# Interface mutations in a minibinder against Trichoplax Mediator subunit 28

Target, Mediator of RNA polymerase II transcription subunit 28 (possibly a single domain): MSENLIDQLEDNLKDCVNCIGKKLGEEDLKVVTDKFIECSQRVEDYFLKYGITQNKVKNITYGDVAQLKDELERKELLLKRNLDKLTEYQSTLDQLHQQDLTKWKE

Starting 75-residue binder: PPSSSSSASARRRRRRIRRLLREILADLAELKAIGKELVRQVKNGSLSISLLREFIRLIKRIIRELKIAIALALA

Predicted complex (target, then binder):
Amino acid sequence: MSENLIDQLEDNLKDCVNCIGKKLGEEDLKVVTDKFIECSQRVEDYFLKYGITQNKVKNITYGDVAQLKDELERKELLLKRNLDKLTEYQSTLDQLHQQDLTKWKE
Amino acid sequence: PPSSSSSASARRRRRRIRRLLREILADLAELKAIGKELVRQVKNGSLSISLLREFIRLIKRIIRELKIAIALALA
Repeated sequence: MSENLIDQLEDNLKDCVNCIGKKLGEEDLKVVTDKFIECSQRVEDYFLKYGITQNKVKNITYGDVAQLKDELERKELLLKRNLDKLTEYQSTLDQLHQQDLTKWKE
Repeated sequence: PPSSSSSASARRRRRRIRRLLREILADLAELKAIGKELVRQVKNGSLSISLLREFIRLIKRIIRELKIAIALALA
């Protein structure tokens, strides 16, 4: 199944080359080009799924929008983790402060 | 009848398209080799991130070459 992805990619690109060589119209060229781009995305998704299982493959995007979306998601995840850590530190310091106050009341 | 200048322009455009198609086919050979190696790496339980980057860079180059060739073919 995974071996067929590379063969599909090759076949779809050869279709693009053939359509250009035959001087087919804009609609036909759009169809074969979109097929190649879609196949490229499936191949990328295949490798990315494997990388997520084994410690995240770095995303290399085909467009600025996809790259910006990935950067935003990474920044949001890092911010959440840092906020969780800071909240945990605050809770620990508050606990220690309350213990000090309770000790002096006795 | 079309002018000789228009005919000469069409011949130059067709030669540029053929050069691009040859470049695309050469890049395809490299892409296929890298892609097959990436598949072997996944089967063996490892994946080279630098090789995956190279694979994706090559796909982007091919897409750019395709868009140029299509624009010339439709001009």

The binder's two helices lay along a largely helical site. Its hydrophobic surface included target Leu9, Leu13, Val17, Ile20, Phe36 and Phe47, bordered by the acidic Glu3, Glu10, Glu26 and Glu44. All structures and binding effects described here were computed, not measured in the laboratory.

Each variant was made from, and compared with, the best design up to that point, called the reference. Mutated positions always belong to the binder.

## 1. Leucine 72 to asparagine and alanine 73 to valine

In helix 2, Leu72 had no stable target contact, and Ala73 only grazed target Ile20. With these mutations, predicted binding improved, and both were carried forward. Val73 packed against target Lys23, while Asn72 stayed off the interface. Valine's extra carbons probably suited the aliphatic part of the lysine, although neither mutation was tested alone.

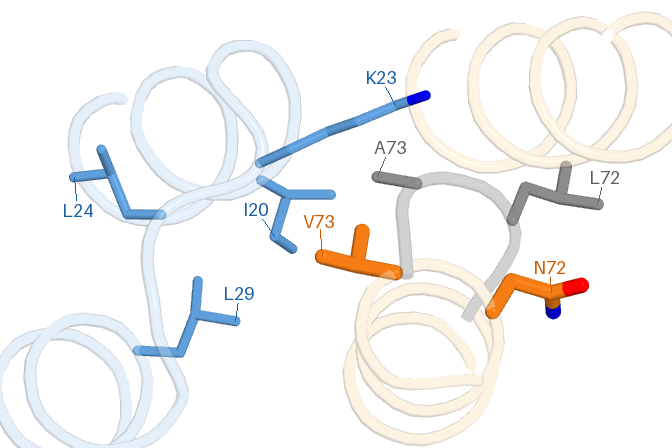
Alanine 73 to valine and leucine 72 to asparagine near target Ile20 and Lys23, with old side chains gray, new ones orange and target residues blue. The close-ups each come from a single predicted structure, whose polar contacts are dashed; the text follows the consensus of the predictions, so the two can differ.

## 2. Lysine 36 to arginine and isoleucine 56 to threonine

Lys36 in helix 1 brushed target Ile6 and Asp7, and Ile56 in helix 2 rested against target Glu44. The predicted effect on binding was favorable, and this variant became the reference. Thr56 kept the packing and added a hydrogen bond to Glu44, whereas Arg36 only skimmed Asp7. Binder Phe55 also reached Glu44, and binder Gly45 made a backbone hydrogen bond to target Gln54. A hydroxyl plausibly suited the carboxylate better than a hydrocarbon did.

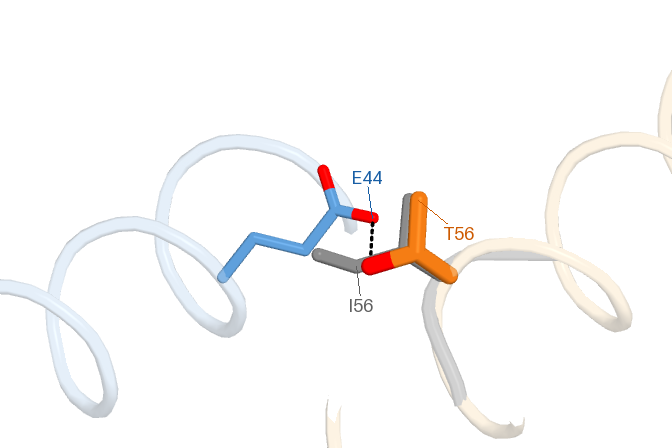
Isoleucine 56 to threonine beside target Glu44, with the old binder superposed on the new pose.

## 3. Isoleucine 49 to glutamate and leucine 74 to methionine

At opposite ends of helix 2, Ile49 lacked a stable target contact and Leu74 lay against target Glu26 and Leu29. With these mutations, the binder was expected to bind far less tightly, and neither was kept. Met74 retained Glu26 but lost Leu29, and Glu49 found no partner. The lost hydrophobic packing may have contributed, as may an indirect effect of the new charge.

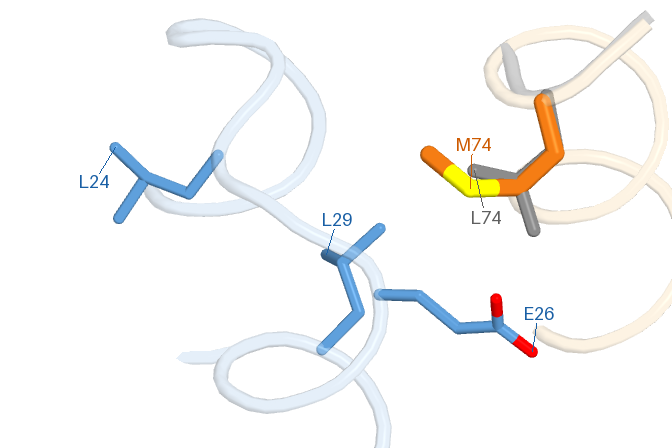
Leucine 74 to methionine near target Leu24, Glu26 and Leu29.

## 4. Isoleucine 24 to valine and isoleucine 63 to methionine

Ile24 in helix 1 contacted target Leu13, and Ile63 in helix 2 contacted target Phe36 and Ile37. With this pair, modelled binding weakened sharply, and the reference stood. Both new residues kept those partners, and Val24 added target Val17, so the contacts did not explain the loss.

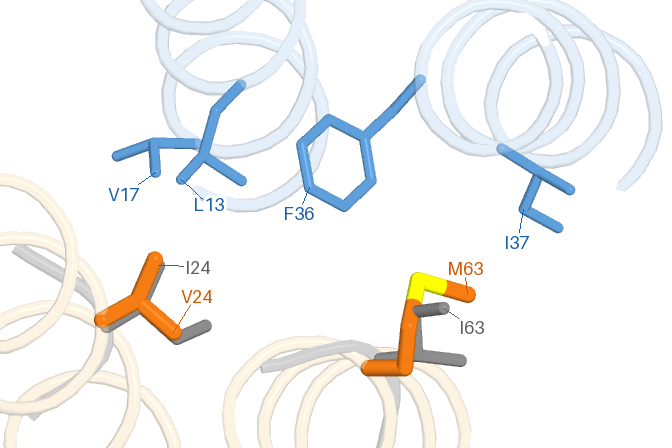
Isoleucine 24 to valine and isoleucine 63 to methionine among target Leu13, Val17, Phe36 and Ile37.

## 5. Lysine 32 to glutamate and valine 42 to methionine

In helix 1, Lys32 formed a salt bridge with target Glu10, and Val42 met target Tyr46, Phe47 and Tyr50. The computed effect on binding was strongly detrimental, and the pair was discarded. Met42 preserved valine's contacts, but Glu32 put a negative charge beside Glu10, probably turning attraction into repulsion. Target Glu44 also lost its packing with binder Phe55 and its hydrogen bond with binder Thr56.

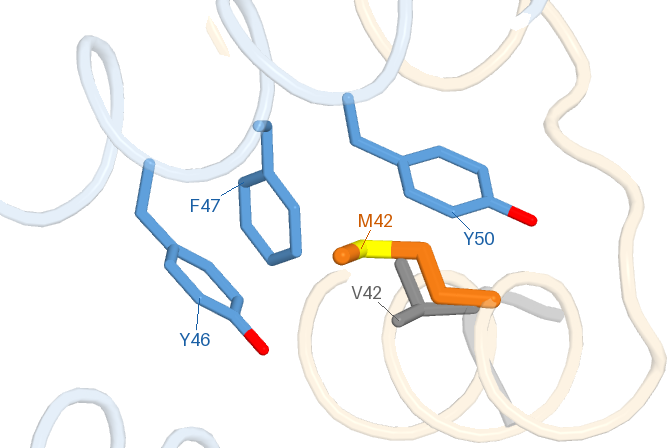
Valine 42 to methionine beside target Tyr46, Phe47 and Tyr50.

## 6. Leucine 47 to valine and leucine 74 to phenylalanine

Leu47, in the loop between the helices, touched target Tyr50, while Leu74 touched target Glu26 and Leu29. The mutated binder was expected to bind much less tightly and was dropped. Val47 moved to target Gly51 and made a backbone hydrogen bond to target Arg74, and Phe74 added target Gly25. Binder Val42 and Gly45 lost their backbone hydrogen bonds to the target, suggesting poorer seating around the loop.

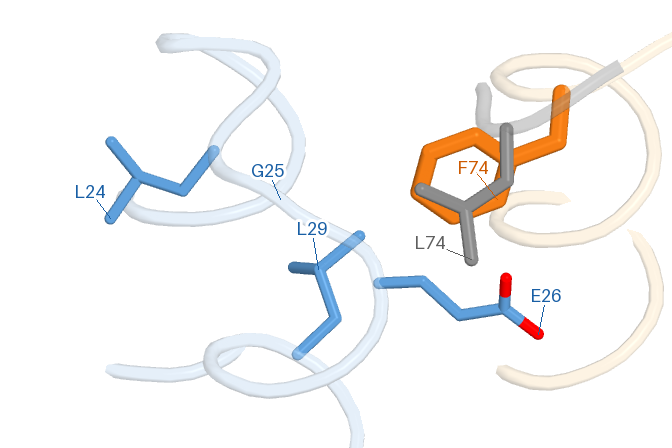
Leucine 74 to phenylalanine near target Gly25, Glu26 and Leu29.

## 7. Leucine 21 to isoleucine and phenylalanine 55 to glutamine

Leu21 in helix 1 sat against target Val17 and Ile20, and Phe55 in helix 2 covered target Val43, Glu44 and Phe47. With these mutations, predicted binding weakened, and neither was retained. Ile21 kept leucine's partners, but Gln55 hardly reached those of phenylalanine, and binder Gly45 lost its hydrogen bond to target Gln54. Removing the ring from a largely hydrophobic patch seemed the likelier cause.

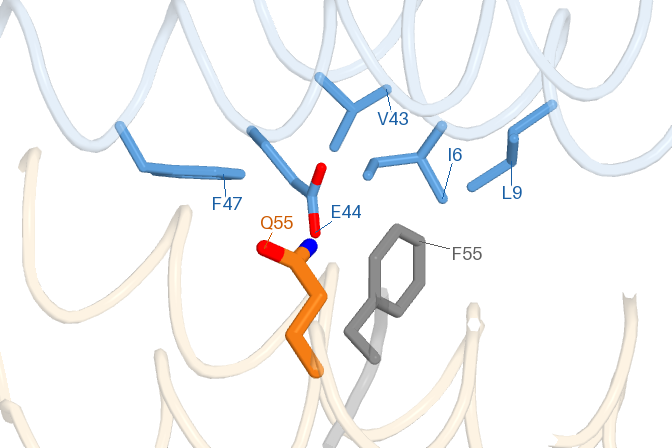
Phenylalanine 55 to glutamine near target Val43, Glu44 and Phe47.

## 8. Isoleucine 49 to glutamate and isoleucine 70 to phenylalanine

Ile49 had no regular partner, while Ile70, further along helix 2, bridged target Ile20 and Leu29. The modelled effect on binding was severely detrimental, leaving the reference unchanged. Phe70 additionally reached target Thr33, but the pose shifted, binder Leu25 left target Val17, and binder Thr56 lost its hydrogen bond. The ring may have been too bulky to fit without displacing the binder, though Glu49 could have contributed.

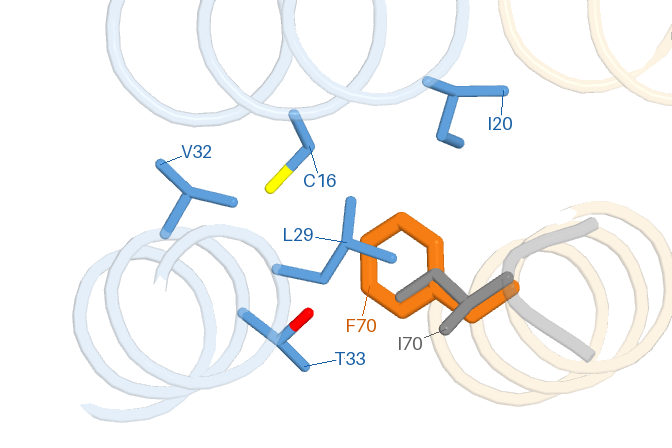
Isoleucine 70 to phenylalanine among target Ile20, Leu29 and Thr33.

## 9. Isoleucine 17 to valine and threonine 56 to lysine

Ile17 in helix 1 grazed target Ile20, and Thr56 hydrogen-bonded to target Glu44. With these mutations, the binder was expected to bind about as tightly, so the reference stayed. Val17 remained peripheral, Lys56 lay against Glu44 without the hydrogen bond, and binder Leu47 gained target Gly51. That bond thus appeared replaceable, perhaps because a positive charge also suited the acidic neighbor.

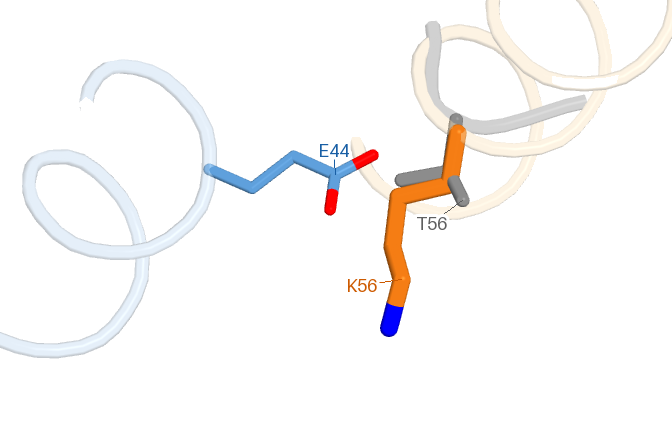
Threonine 56 to lysine beside target Glu44.

## 10. Isoleucine 49 to leucine and leucine 52 to proline

Early in helix 2, Ile49 lay off the interface and Leu52 rested on target Phe47. With this pair, computed binding weakened greatly, and both mutations were rejected. Neither new residue held a target contact. Binder Phe55 lost Phe47 and binder Ile59 lost target Glu44, although binder Val39 gained target Glu3. Proline, which lacks a backbone amide hydrogen, may have distorted the helix besides removing leucine's packing.

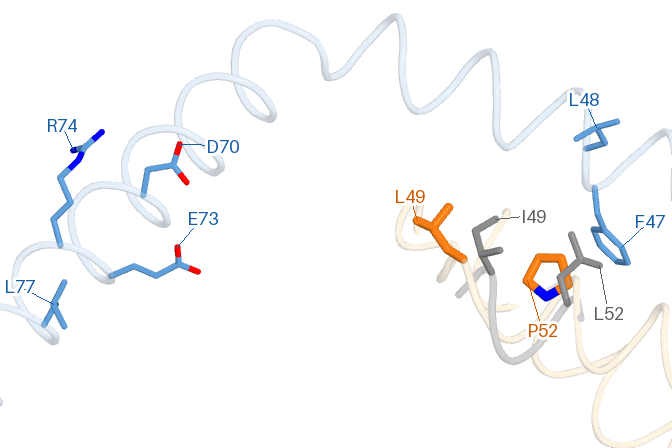
Isoleucine 49 to leucine and leucine 52 to proline, with target residues including Phe47 and Leu48.

## 11. Leucine 47 to lysine and threonine 56 to glutamate

Loop residue Leu47 contacted target Tyr50, and Thr56 donated a hydrogen bond to target Glu44. The predicted effect on binding was strongly unfavorable, and the variant was set aside. Lys47 contacted target Gly51 instead, and Glu56 brought a like charge against Glu44. Binder Val42 lost target Phe47, while binder Arg14 gained packing with target Lys23. Repulsion between the glutamates and altered loop packing were both plausible causes.

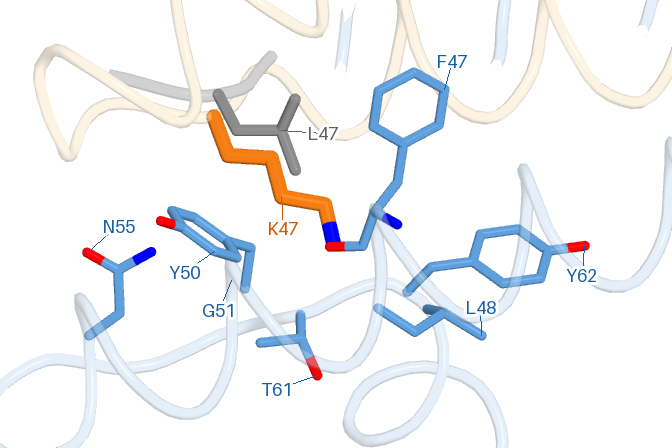
Leucine 47 to lysine near target Phe47, Tyr50 and Gly51.

## 12. Leucine 31 to glutamate and phenylalanine 55 to tyrosine

Leu31 in helix 1 met target Leu9, and Phe55 met target Val43, Glu44 and Phe47. This variant was expected to bind far less tightly and was not adopted. Glu31 remained against Leu9, where shielding a carboxylate from water was probably costly. Tyr55 no longer contacted Glu44 and binder Thr56 lost its hydrogen bond, although binder Val39 reached target Glu3.

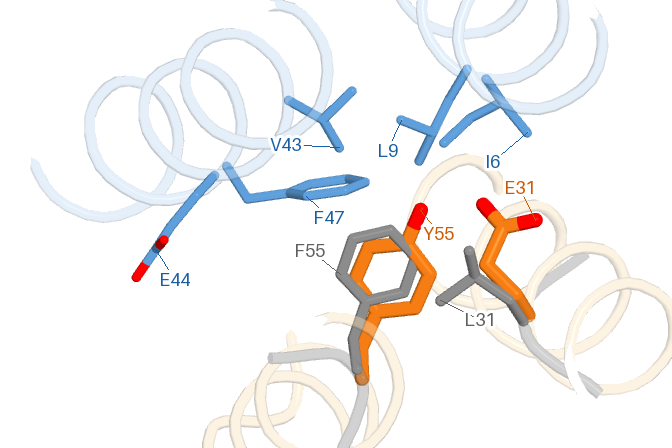
Leucine 31 to glutamate and phenylalanine 55 to tyrosine near target Leu9, Val43, Glu44 and Phe47.

## 13. Leucine 38 to glycine and isoleucine 59 to valine

Leu38 in helix 1 lay on target Phe47, and Ile59 in helix 2 lay on target Ser40 and Glu44. With these mutations, predicted binding improved, and both entered the reference. Gly38 scarcely touched Phe47, Val59 kept only Ser40, and binder Val42 lost its backbone hydrogen bond to target Tyr50. However, binder Arg36 and Val39 now packed against target Ile6, and binder Leu47 against Phe47. Together, the smaller residues may have let their neighbors settle more closely onto the target.

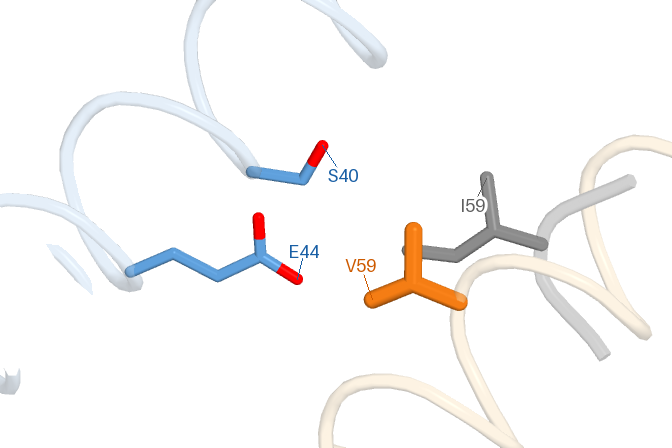
Isoleucine 59 to valine beside target Ser40 and Glu44.

## 14. Leucine 31 to phenylalanine and valine 59 to tyrosine

In the new reference, Leu31 contacted target Leu9 and Phe36, and Val59 contacted target Ser40. The computed effect on binding was markedly detrimental, and neither mutation was kept. Phe31 held the same partners, while Tyr59 added packing and a hydrogen bond with target Glu44. The contacts gave no explanation, although two new rings might have crowded the interface.

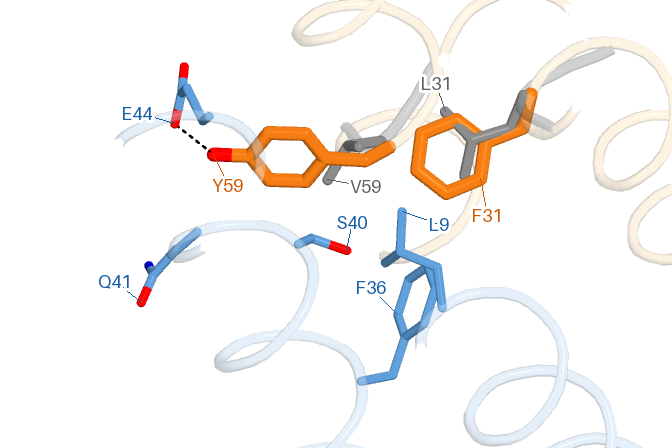
Leucine 31 to phenylalanine and valine 59 to tyrosine near target Leu9, Phe36, Ser40 and Glu44.

## 15. Valine 42 to lysine and isoleucine 49 to valine

Val42 sat among target Tyr46, Phe47 and Tyr50, while Ile49 made no lasting contact. With this pair, the binder was expected to bind much less tightly, and the reference was retained. Lys42 hydrogen-bonded to the Phe47 backbone but packed only against Tyr46, and Val49 remained unengaged. Binder Arg36 and Leu47 lost target Ile6 and Gly51, respectively. The polar bond probably could not replace hydrophobic packing in the aromatic cluster.

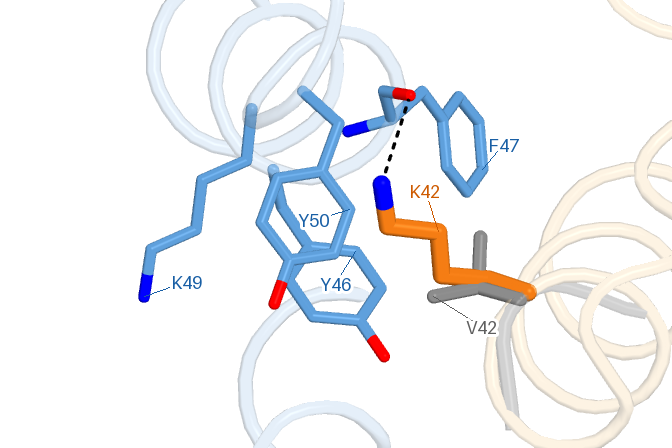
Valine 42 to lysine beside target Tyr46, Phe47 and Tyr50.

## 16. Lysine 32 to arginine and threonine 56 to isoleucine

Lys32 both packed and formed a salt bridge with target Glu10, and Thr56 hydrogen-bonded to target Glu44. With these mutations, modelled binding weakened, and both were dropped. Arg32 kept the bridge without the packing, Ile56 touched Glu44 without bonding, and binder Arg36 lost target Ile6. This agreed with variant 2 in suggesting a polar preference at position 56, though neither variant isolated it.

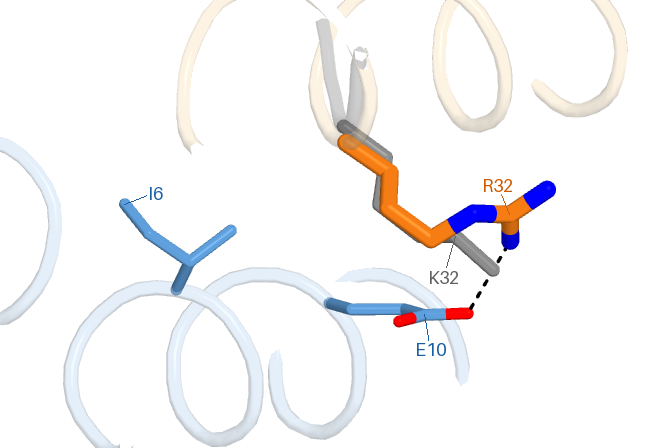
Lysine 32 to arginine near target Ile6 and Glu10.

## 17. Arginine 53 to tyrosine and leucine 74 to tyrosine

In helix 2, Arg53 had no stable partner, and Leu74 rested on target Glu26 and Leu29. The predicted effect on binding was strongly detrimental, and the reference stood. Tyr53 packed against target Leu72 and Lys75 and hydrogen-bonded to the backbone of target Glu71. Tyr74 added target Gly25 and a hydrogen bond to the backbone of target Leu24. The pose shifted and binder Arg36 left target Ile6, so the added contacts may have compromised the overall fit.

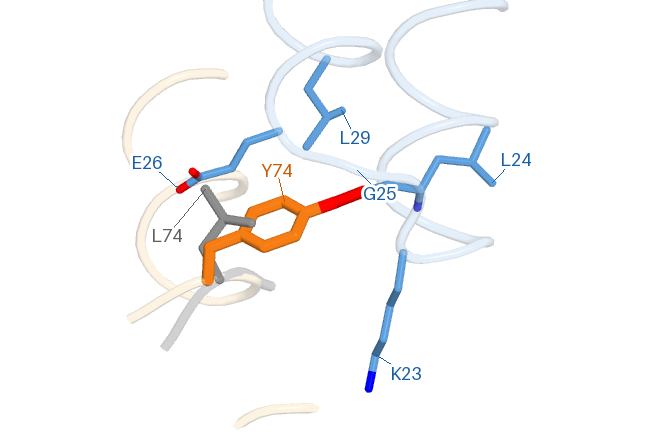
Leucine 74 to tyrosine near target Leu24, Gly25, Glu26 and Leu29.

## 18. Leucine 21 to isoleucine and leucine 52 to methionine

Leu21 contacted target Val17 and Ile20, and Leu52 contacted target Phe47. With these mutations, the binder was expected to bind about as tightly, and the reference was not replaced. Both residues kept their partners, and Met52 also reached target Leu48. These positions apparently tolerated hydrophobic residues of similar size, which pointed further toward binder Gln55 as the liability in variant 7.

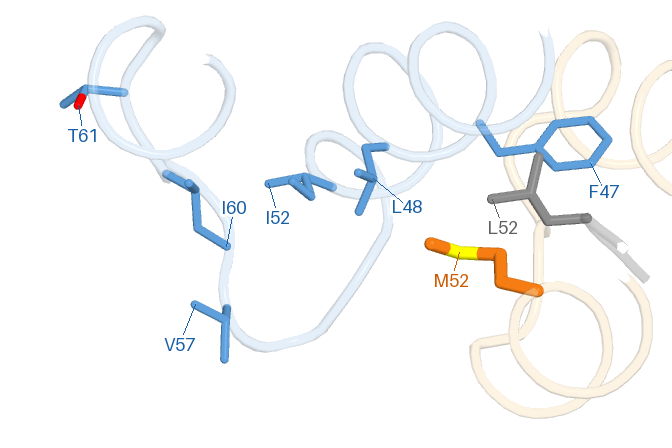
Leucine 52 to methionine near target Phe47 and Leu48.

## 19. Lysine 32 to glutamate and leucine 47 to alanine

Lys32 paired with target Glu10, and loop residue Leu47 lay against target Phe47 and Gly51. With this pair, predicted binding weakened sharply, and the variant was discarded. Glu32 again faced a like charge. Ala47 kept Gly51 and made a backbone hydrogen bond to target Asn55 but lost Phe47, which binder Leu51 now touched. Repulsion and reduced loop packing could each have contributed.

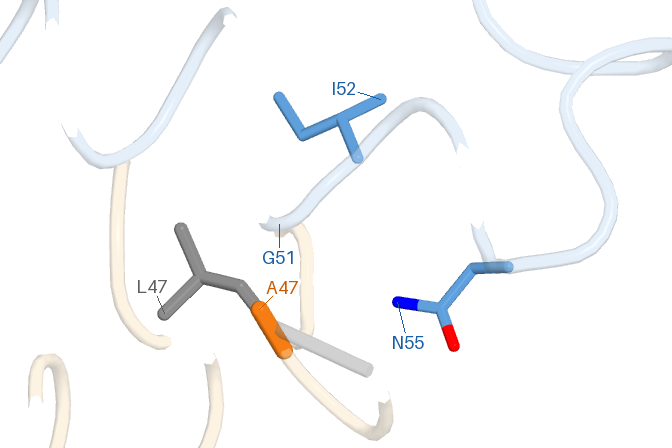
Leucine 47 to alanine near target Gly51, Ile52 and Asn55.

## Final design and target preferences

Variant 13 was the best design overall: PPSSSSSASARRRRRRIRRLLREILADLAELKAIGREGVRQVKNGSLSISLLREFTRLVKRIIRELKIAIANVLA

It carried Arg36, Gly38, Thr56, Val59, Asn72 and Val73, and was predicted to bind far better than the starting design, with a confidently modelled interface.

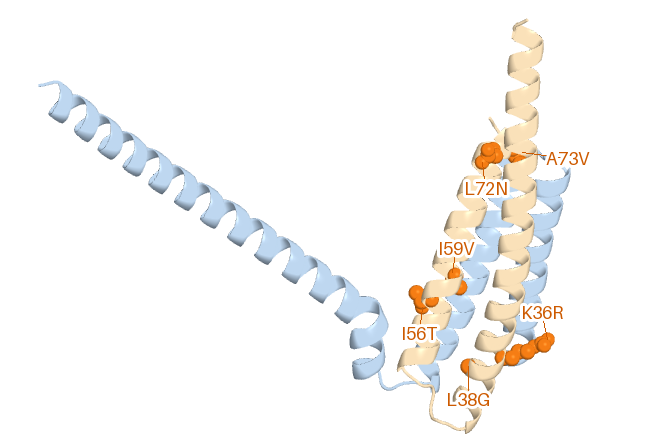
The final complex, with the target pale blue, the binder pale orange and side chains that differ from the start as orange spheres.

The predictions favored a mostly aliphatic core, with binder positions 21, 24, 25, 28, 31, 62, 63, 66 and 70 covering target Leu9, Leu13, Val17, Ile20, Phe36 and Ile37. Around target Phe47, they favored the hydrophobic binder residues Val42, Leu47 and Phe55, with leucine or methionine at 52. Small residues at 38 and 59 were favored together, as were valine at 73 against target Lys23 and leucine at 74 against target Leu29.

Along the acidic border, the models favored positive charges or hydrogen-bond donors. In the final complex, binder Lys32, Arg36 and Lys43 formed salt bridges with target Glu10, Asp7 and Glu3, respectively, and binder Thr56 hydrogen-bonded to target Glu44, where lysine also seemed acceptable.

Because mutations came in pairs, each preference remained an inference. Notably, every variant altering binder Ile49 fared much worse despite its lack of stable contacts, but each also changed an interface residue. Within that limit, the predictions favored avoiding glutamate at binder positions 31, 32 and 56, lysine at 42 and 47, proline at 52, glutamine at 55, and aromatic rings at 31, 59, 70 and 74, even where a ring added contacts.